The target is a DUF6415 family natural product biosynthesis protein from Streptomyces.

Target sequence: MQDVAIALGLADMAPTGPTTRDVITRLRAHIEASLDGADRFVLTVPRTAHRRYIVSETIQHARSLIAAPVDQGDPAARLRLLAKAADHLSQYAQAYSIRRDGL

Starting binder, a 71-residue minibinder: MESRAERRARILRLFEELIDVLLDFDRNGITEESLRRFERLAEEIEAAAREDPEFSPYLRRTLRMKRRFLS

Backbone model:
């Protein structure tokens, strides 16, 4: 989660250069690491629940973000999008671990 | 006069804000305030995407969300 805070701070400072690229790369790795847990969390949510749709849309958004080239688009916008996606997916993966333990 | 790059950045920012509202629905439930914010953001995305058909994927996803939460 420290990378999320770094990315949001960088986005406000017109980010360029290798530090920005490193943070983007790390955020993509965080998203990739969280995808399996997030996908499993979706399956624990009833198919008809609004939450299932919300989580599914969030995961789809994250997948789209990491499929794009690292240097595509406006760096500030990319940092913000990646940071929020990484934060949300990590929360979903953590929520899966909690639900698994409570079943 | 807004460039294509500027419009793309604005649509992406608006869509990020829309995702934030969906997460707020999940954490705090749907309230009149959060639903009003959702509606405003969706209308802004529709207007911006209508100006440039290349952004149809964002428009299509936004319209699907509207059907889910505003019908």
């Amino acid at each position: 989660m420290q990378d999320v805070a770094i990315a949001l701070g960088l986005a406000d400072m017109a980010p360029t250069g290798p530090t920005t690229r490193d943070v983007i790369t790390r955020l993509r790795a965080h998203i990739e690491a969280s995808l399996d847990g997030a996908d499993r969390f979706v399956l624990t949510v009833p198919r008809t629940a609004h939450r299932r749709y919300i989580v599914s849309e969030t995961i789809q958004h994250a997948r789209s973000l990491i499929a794009a080239p690292v240097d595509q688009g406006d760096p500030a916008a990319r940092l913000r999008l990646l940071a929020k996606a990484a934060d949300h997916l990590s929360q979903y993966a953590q929520a899966y671990s909690i639900r698994r333990d409570g079943l | 006069m807004e460039s294509r790059a500027e419009r793309r950045a604005r649509i992406l920012r608006l869509f990020e804000e829309l995702i934030d509202v969906l997460l707020d629905f999940d954490r705090n439930g749907i309230t009149e305030e959060s639903l009003r914010r959702f509606e405003r953001l969706a209308e802004e995305i529709e207007a911006a995407a209508r100006e440039d058909p290349e952004f149809s994927p964002y428009l299509r996803r936004t319209l699907r969300m509207k059907r889910r939460f505003l019908s």

All structures here are models, and the effects on binding are predicted from them rather than measured.

## Variant 1: positions 22, 26 and 68

Together, the binder mutations Leu22Phe, Asp26Tyr and Arg68Lys are predicted to diminish binding sharply. In the starting design, Leu22 grazes target Ile54 and Glu57, Asp26 forms a salt bridge with target Arg51, and Arg68 rests on target Tyr53. The variant has no reliable pose. Losing the salt bridge and crowding the first helix with two rings are both plausible causes.

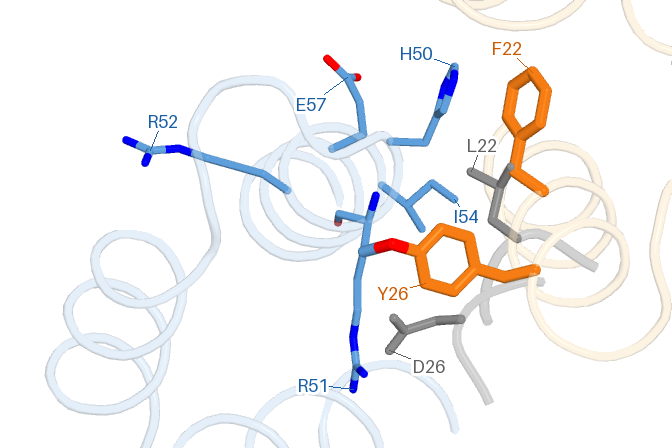
Asp26Tyr and Leu22Phe near target Arg51, Ile54 and Glu57, with old side chains gray, new ones orange and target residues blue. Dashes in these pictures mark polar contacts in a single prediction; the text follows the consensus of the predictions, so the two can differ.

## Variant 2: position 19

With Ile19Lys, computed binding goes far down. Ile19 has no consistent target contact, and the variant cannot be placed confidently, so contacts don't explain the loss. A charged side chain may be hard to accommodate this near the interface.

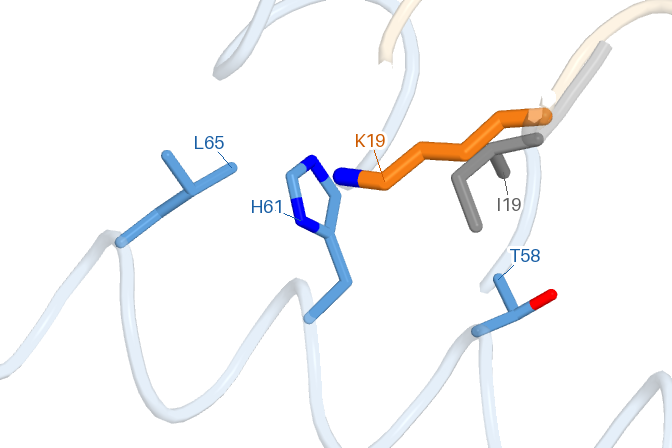
Ile19Lys laid onto the earlier pose, beside target Thr58, His61 and Leu65.

## Variant 3: positions 12, 16 and 69

Leu12Val, Glu16Gln and Phe69Leu give what is expected to be a much weaker binder. Leu12 only brushes target Leu81, but Glu16 pairs with target Lys84, and Phe69 lies against target His50, Tyr53 and Ile54. A charge and an aromatic ring disappear at once, and either could explain why no convincing complex emerges.

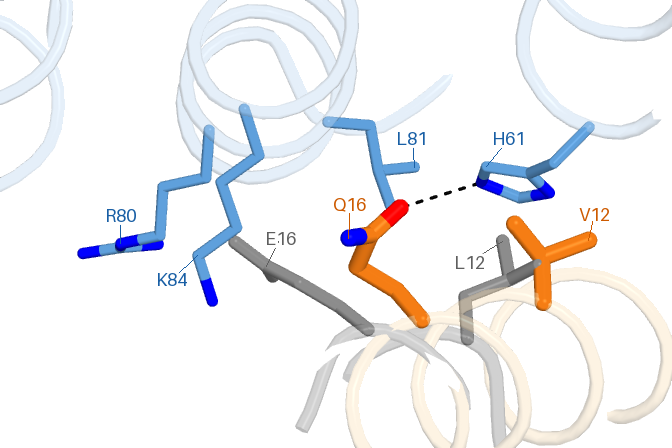
Glu16Gln and Leu12Val with target His61, Arg80, Leu81 and Lys84.

## Variant 4: positions 16, 61 and 68

Combining Glu16Asp, Arg61Leu and Arg68Gln is predicted to diminish binding greatly. Aspartate keeps the charge that pairs with target Lys84, whereas leucine cannot replace binder Arg61's salt bridge to target Glu57. Glutamine also shortens the side chain resting on target Tyr53. The pose is uncertain, and no single mutation can be blamed.

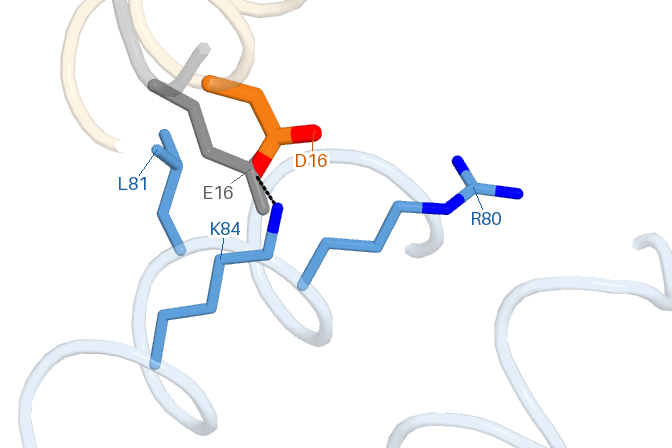
Glu16Asp beside target Arg80, Leu81 and Lys84.

## Variant 5: position 69

Phe69Leu alone sends computed binding steeply down. The original ring, on the binder's third helix, covers target His50, Tyr53 and Ile54. Leucine is also hydrophobic but yields no dependable pose, suggesting that this patch needs a broad, flat partner. This mutation could by itself account for variant 3.

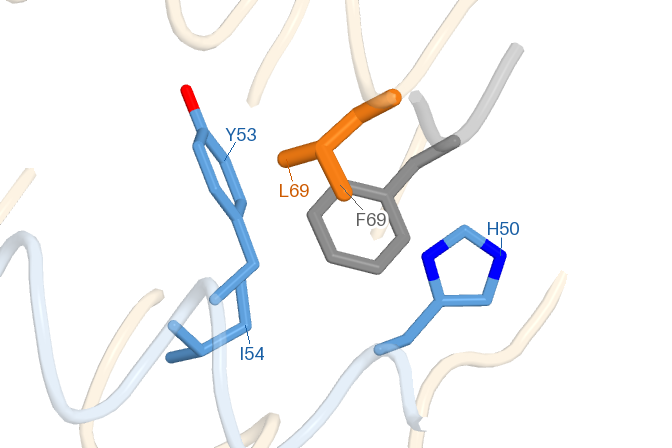
Phe69Leu against target His50, Tyr53 and Ile54.

## Variant 6: position 69

The Phe69Thr variant is expected to be a far weaker binder. Threonine is small and partly polar, and probably cannot span the target surface from His50 to Ile54. As with leucine, the model finds no trustworthy placement.

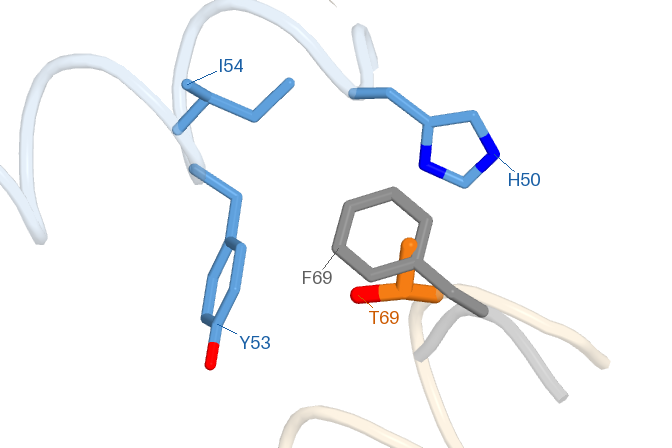
Phe69Thr overlaid on the earlier pose, with target His50, Tyr53 and Ile54.

## Variant 7: position 68

Arg68Lys leaves computed binding essentially unchanged. Lysine leans on target Tyr53 as arginine does, so either long, positive side chain seems to serve. That points toward the mutations at 22 and 26 as the trouble in variant 1. The starting sequence remains the working design.

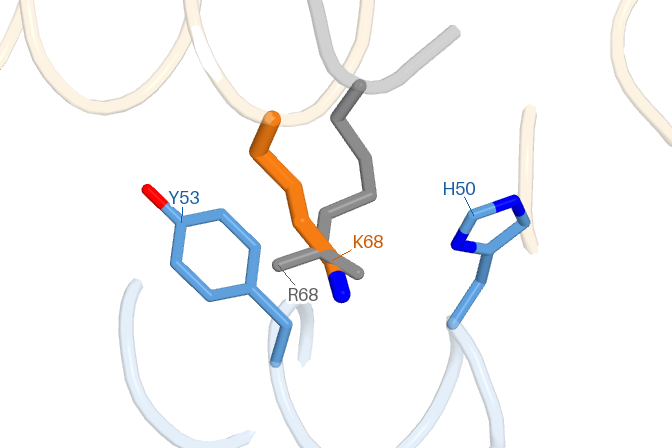
Arg68Lys next to target His50 and Tyr53.

## Variant 8: position 16

On its own, Glu16Asp is predicted to boost binding substantially. Glutamate packs against target Arg80, Leu81 and Lys84. Aspartate, one methylene shorter, gives up Arg80, keeps Leu81 and the Lys84 salt bridge, and adds a hydrogen bond to target His61.

Elsewhere, binder Ile19 now meets target Glu57, binder Leu23 reaches target Ile54 as binder Asp26 leaves it, and binder Arg61 hydrogen-bonds to the backbone of target Glu57. The shorter acid may let the helices seat more snugly. This becomes the working design, and it suggests that variant 4 suffered from its other mutations.

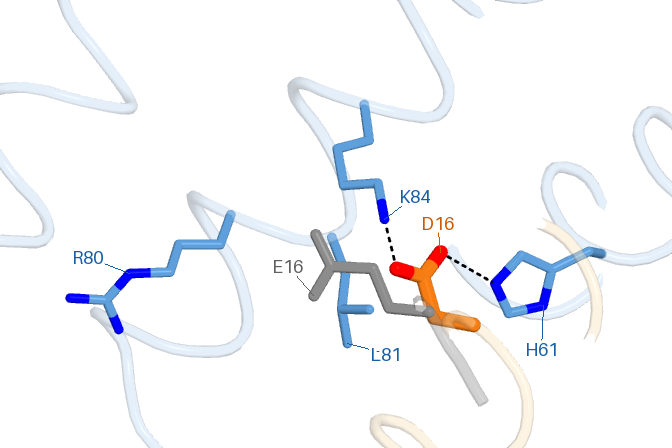
Glu16Asp among target His61, Arg80, Leu81 and Lys84.

## Variant 9: positions 16, 30 and 68

Computed binding falls a long way with Asp16Glu, Ile30Pro and Arg68Trp, and the complex becomes uncertain. Restoring glutamate undoes the previous gain, presumably including the bond to target His61. Proline may also distort a binder loop that has no steady target contact, while tryptophan adds bulk beside target Tyr53.

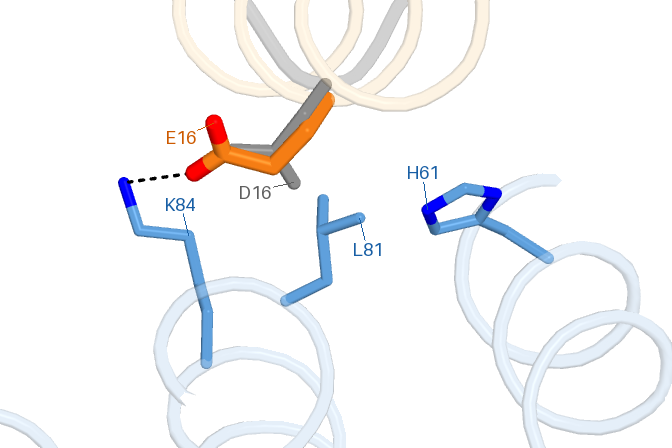
Asp16Glu with target His61, Leu81 and Lys84.

## Variant 10: positions 23, 25 and 26

Leu23Gln, Phe25Leu and Asp26Leu are together predicted to diminish binding. Gln23 keeps leucine's contact with target His88 and trades target Ile54 for hydrogen bonds to target Thr58 and Tyr92. Leu25 loses the ring's faint touch on Ile54. Leu26 packs against Ile54 and target Arg51 but cannot form the salt bridge. The new hydrogen bonds apparently don't repay the lost charge pair and the cost of stripping water from a polar group.

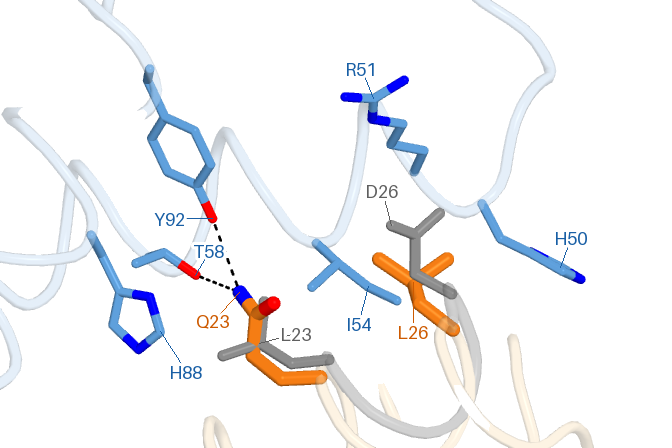
Leu23Gln and Asp26Leu near target Arg51, Ile54, Thr58, His88 and Tyr92.

## Variant 11: position 12

Leu12Gln is expected to make a weaker binder. Leucine lightly touches target Leu65 and Leu81, while glutamine instead skims target His61 and Gln72. Losing that modest hydrophobic contact may be the cost in this background, though such faint contacts explain little. The working design still carries only Glu16Asp.

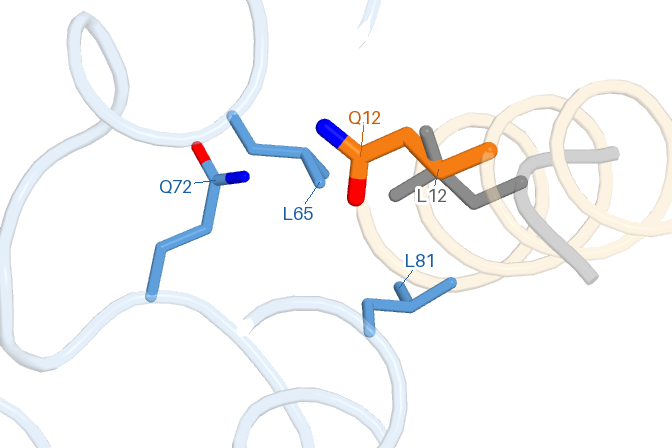
Leu12Gln among target Leu65, Gln72 and Leu81.

## Variant 12: positions 19, 64 and 69

With Ile19Asn, Arg64Phe and Phe69Tyr, computed binding drops heavily. In the working design, Ile19 sits against target Glu57, Thr58 and His61, and Arg64 just reaches target Tyr53. No credible pose remains. Asparagine, like lysine earlier, puts a polar group at 19, but the new ring at 64 or the hydroxyl at 69 could also contribute.

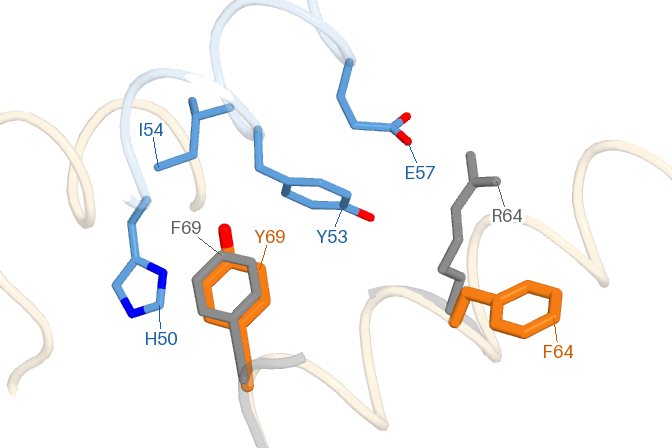
Phe69Tyr and Arg64Phe superimposed on the earlier pose, near target His50, Tyr53, Ile54 and Glu57.

## Variant 13: positions 8, 23 and 65

A much weaker binder is expected from Arg8Gln, Leu23Val and Met65Gln. Arg8 barely reaches target Gln72, but Leu23 contacts target Ile54 and His88, and Met65 lies across target Tyr53 and Glu57. Shortening the leucine and making position 65 polar probably thins the packing from both helices, although the variant's pose is too doubtful to confirm it.

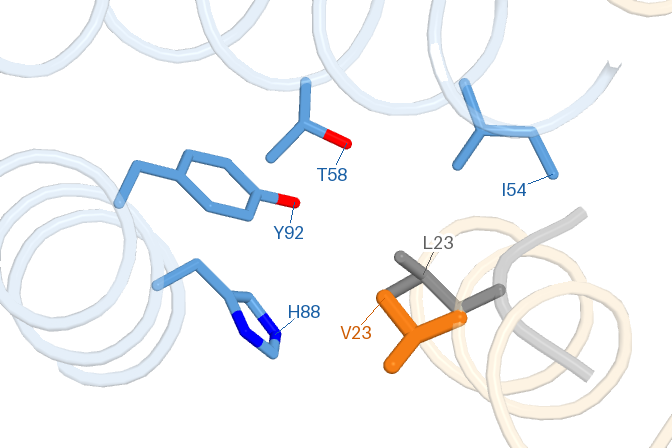
Leu23Val with target Ile54, Thr58, His88 and Tyr92.

## Variant 14: positions 12, 25 and 69

Leu12Asn, Phe25Trp and Phe69Arg are predicted to diminish binding severely, leaving no well-defined complex. The original residues at 12 and 25 make only glancing target contacts. Replacing the ring on target His50, Tyr53 and Ile54 with a flexible cation is the likeliest cause, given variants 5 and 6, but it isn't isolated here.

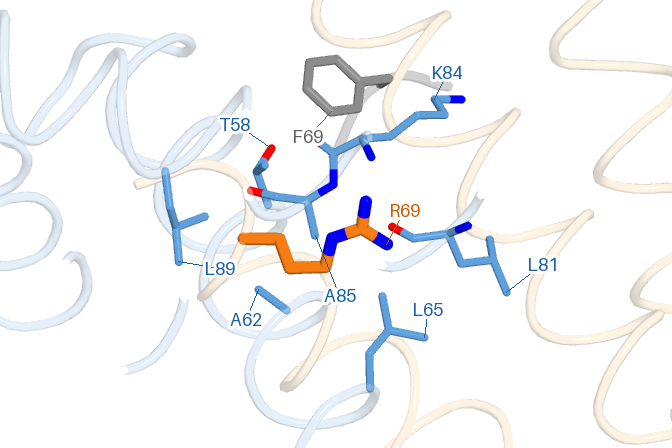
Phe69Arg laid onto the earlier pose, with target residues including Thr58, Leu65, Leu81 and Lys84.

## Variant 15: position 36

Computed binding holds about level with Arg36Ala. This position is on the binder's second helix, and neither side chain makes a lasting contact with the target. The mutation is not carried forward.

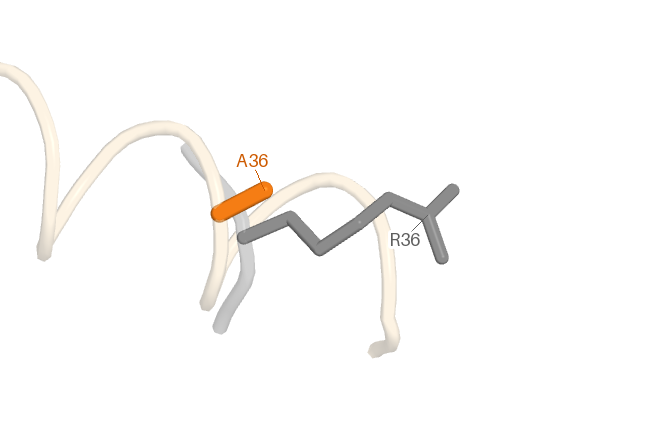
Arg36Ala, with no target residue close enough to be drawn.

## Variant 16: positions 15, 16 and 69

For Phe15Leu, Asp16Glu and Phe69Trp, computed binding goes down sharply. Phe15 and Asp16 both engage target His61, so two mutations disturb the same spot. Tryptophan keeps position 69 aromatic but may be too large for the patch around target Tyr53. Without a settled pose, these effects can't be separated.

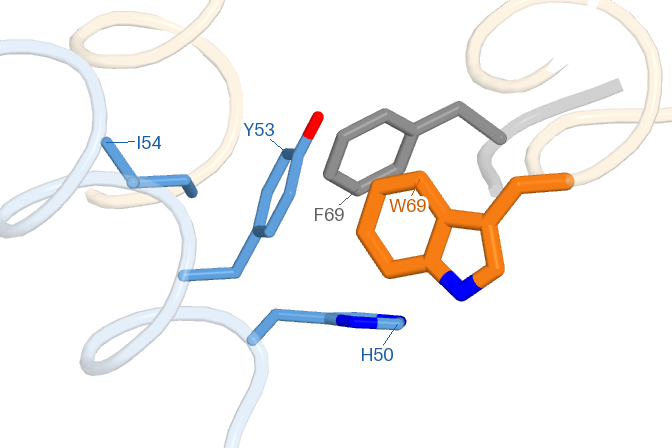
Phe69Trp placed on the earlier pose, against target His50, Tyr53 and Ile54.

## Variant 17: positions 9, 12 and 19

Ala9Leu, Leu12Gln and Ile19Leu together are predicted to boost binding. Ala9 has no steady target contact, whereas Leu9 reaches target Gly73, Asp74, Ala77 and Arg78. Gln12 now packs against target Leu65, and Leu19 keeps target Glu57 and His61 while leaving Thr58. Binder Arg8 gains a hydrogen bond to target Gln72 and binder Arg13 meets target Leu81, though binder Leu23 loses target His88.

Extending the interface through Leu9 is an attractive explanation, but no variant tests it alone. Gln12 is unfavorable by itself in variant 11, so it may be either tolerated or helped by its new neighbors. All three mutations enter the working design.

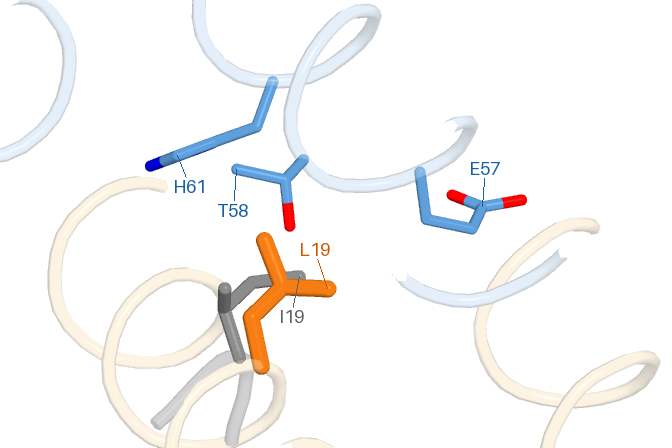
Ile19Leu beside target Glu57, Thr58 and His61.

## What this target wants

The best design carries Ala9Leu, Leu12Gln, Glu16Asp and Ile19Leu. It has a confidently modelled interface and is expected to be a much stronger binder than the start.

Final sequence: MESRAERRLRIQRLFDELLDVLLDFDRNGITEESLRRFERLAEEIEAAAREDPEFSPYLRRTLRMKRRFLS

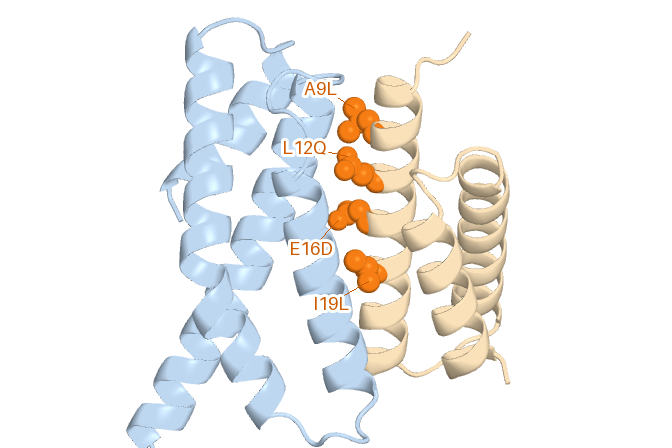
The final complex, with the target pale blue, the binder pale orange and side chains that differ from the start as orange spheres.

On the binder's first helix, the predictions favor a short acid at 16, where aspartate reaches both target His61 and Lys84. They favor a branched hydrophobic residue at 19 and, less certainly, leucine at 9 against the target's Gly73 to Arg78 stretch. The best model also keeps Phe15 on target His61, Leu22 and Leu23 on target Ile54, and the salt bridges from Asp20 to target Lys84 and Asp26 to target Arg51, though none is tested singly.

On the third helix, they favor phenylalanine at 69 against target His50, Tyr53 and Ile54, with either arginine or lysine at 68. Met65 packs alongside, and Arg61 pairs with target Glu57. The clearest things to avoid are smaller, nonaromatic residues at 69, lysine at 19, and glutamine at 12 without accompanying changes. Removing the charges at 26 or 61 also looks unfavorable, but that evidence comes only from combined mutations.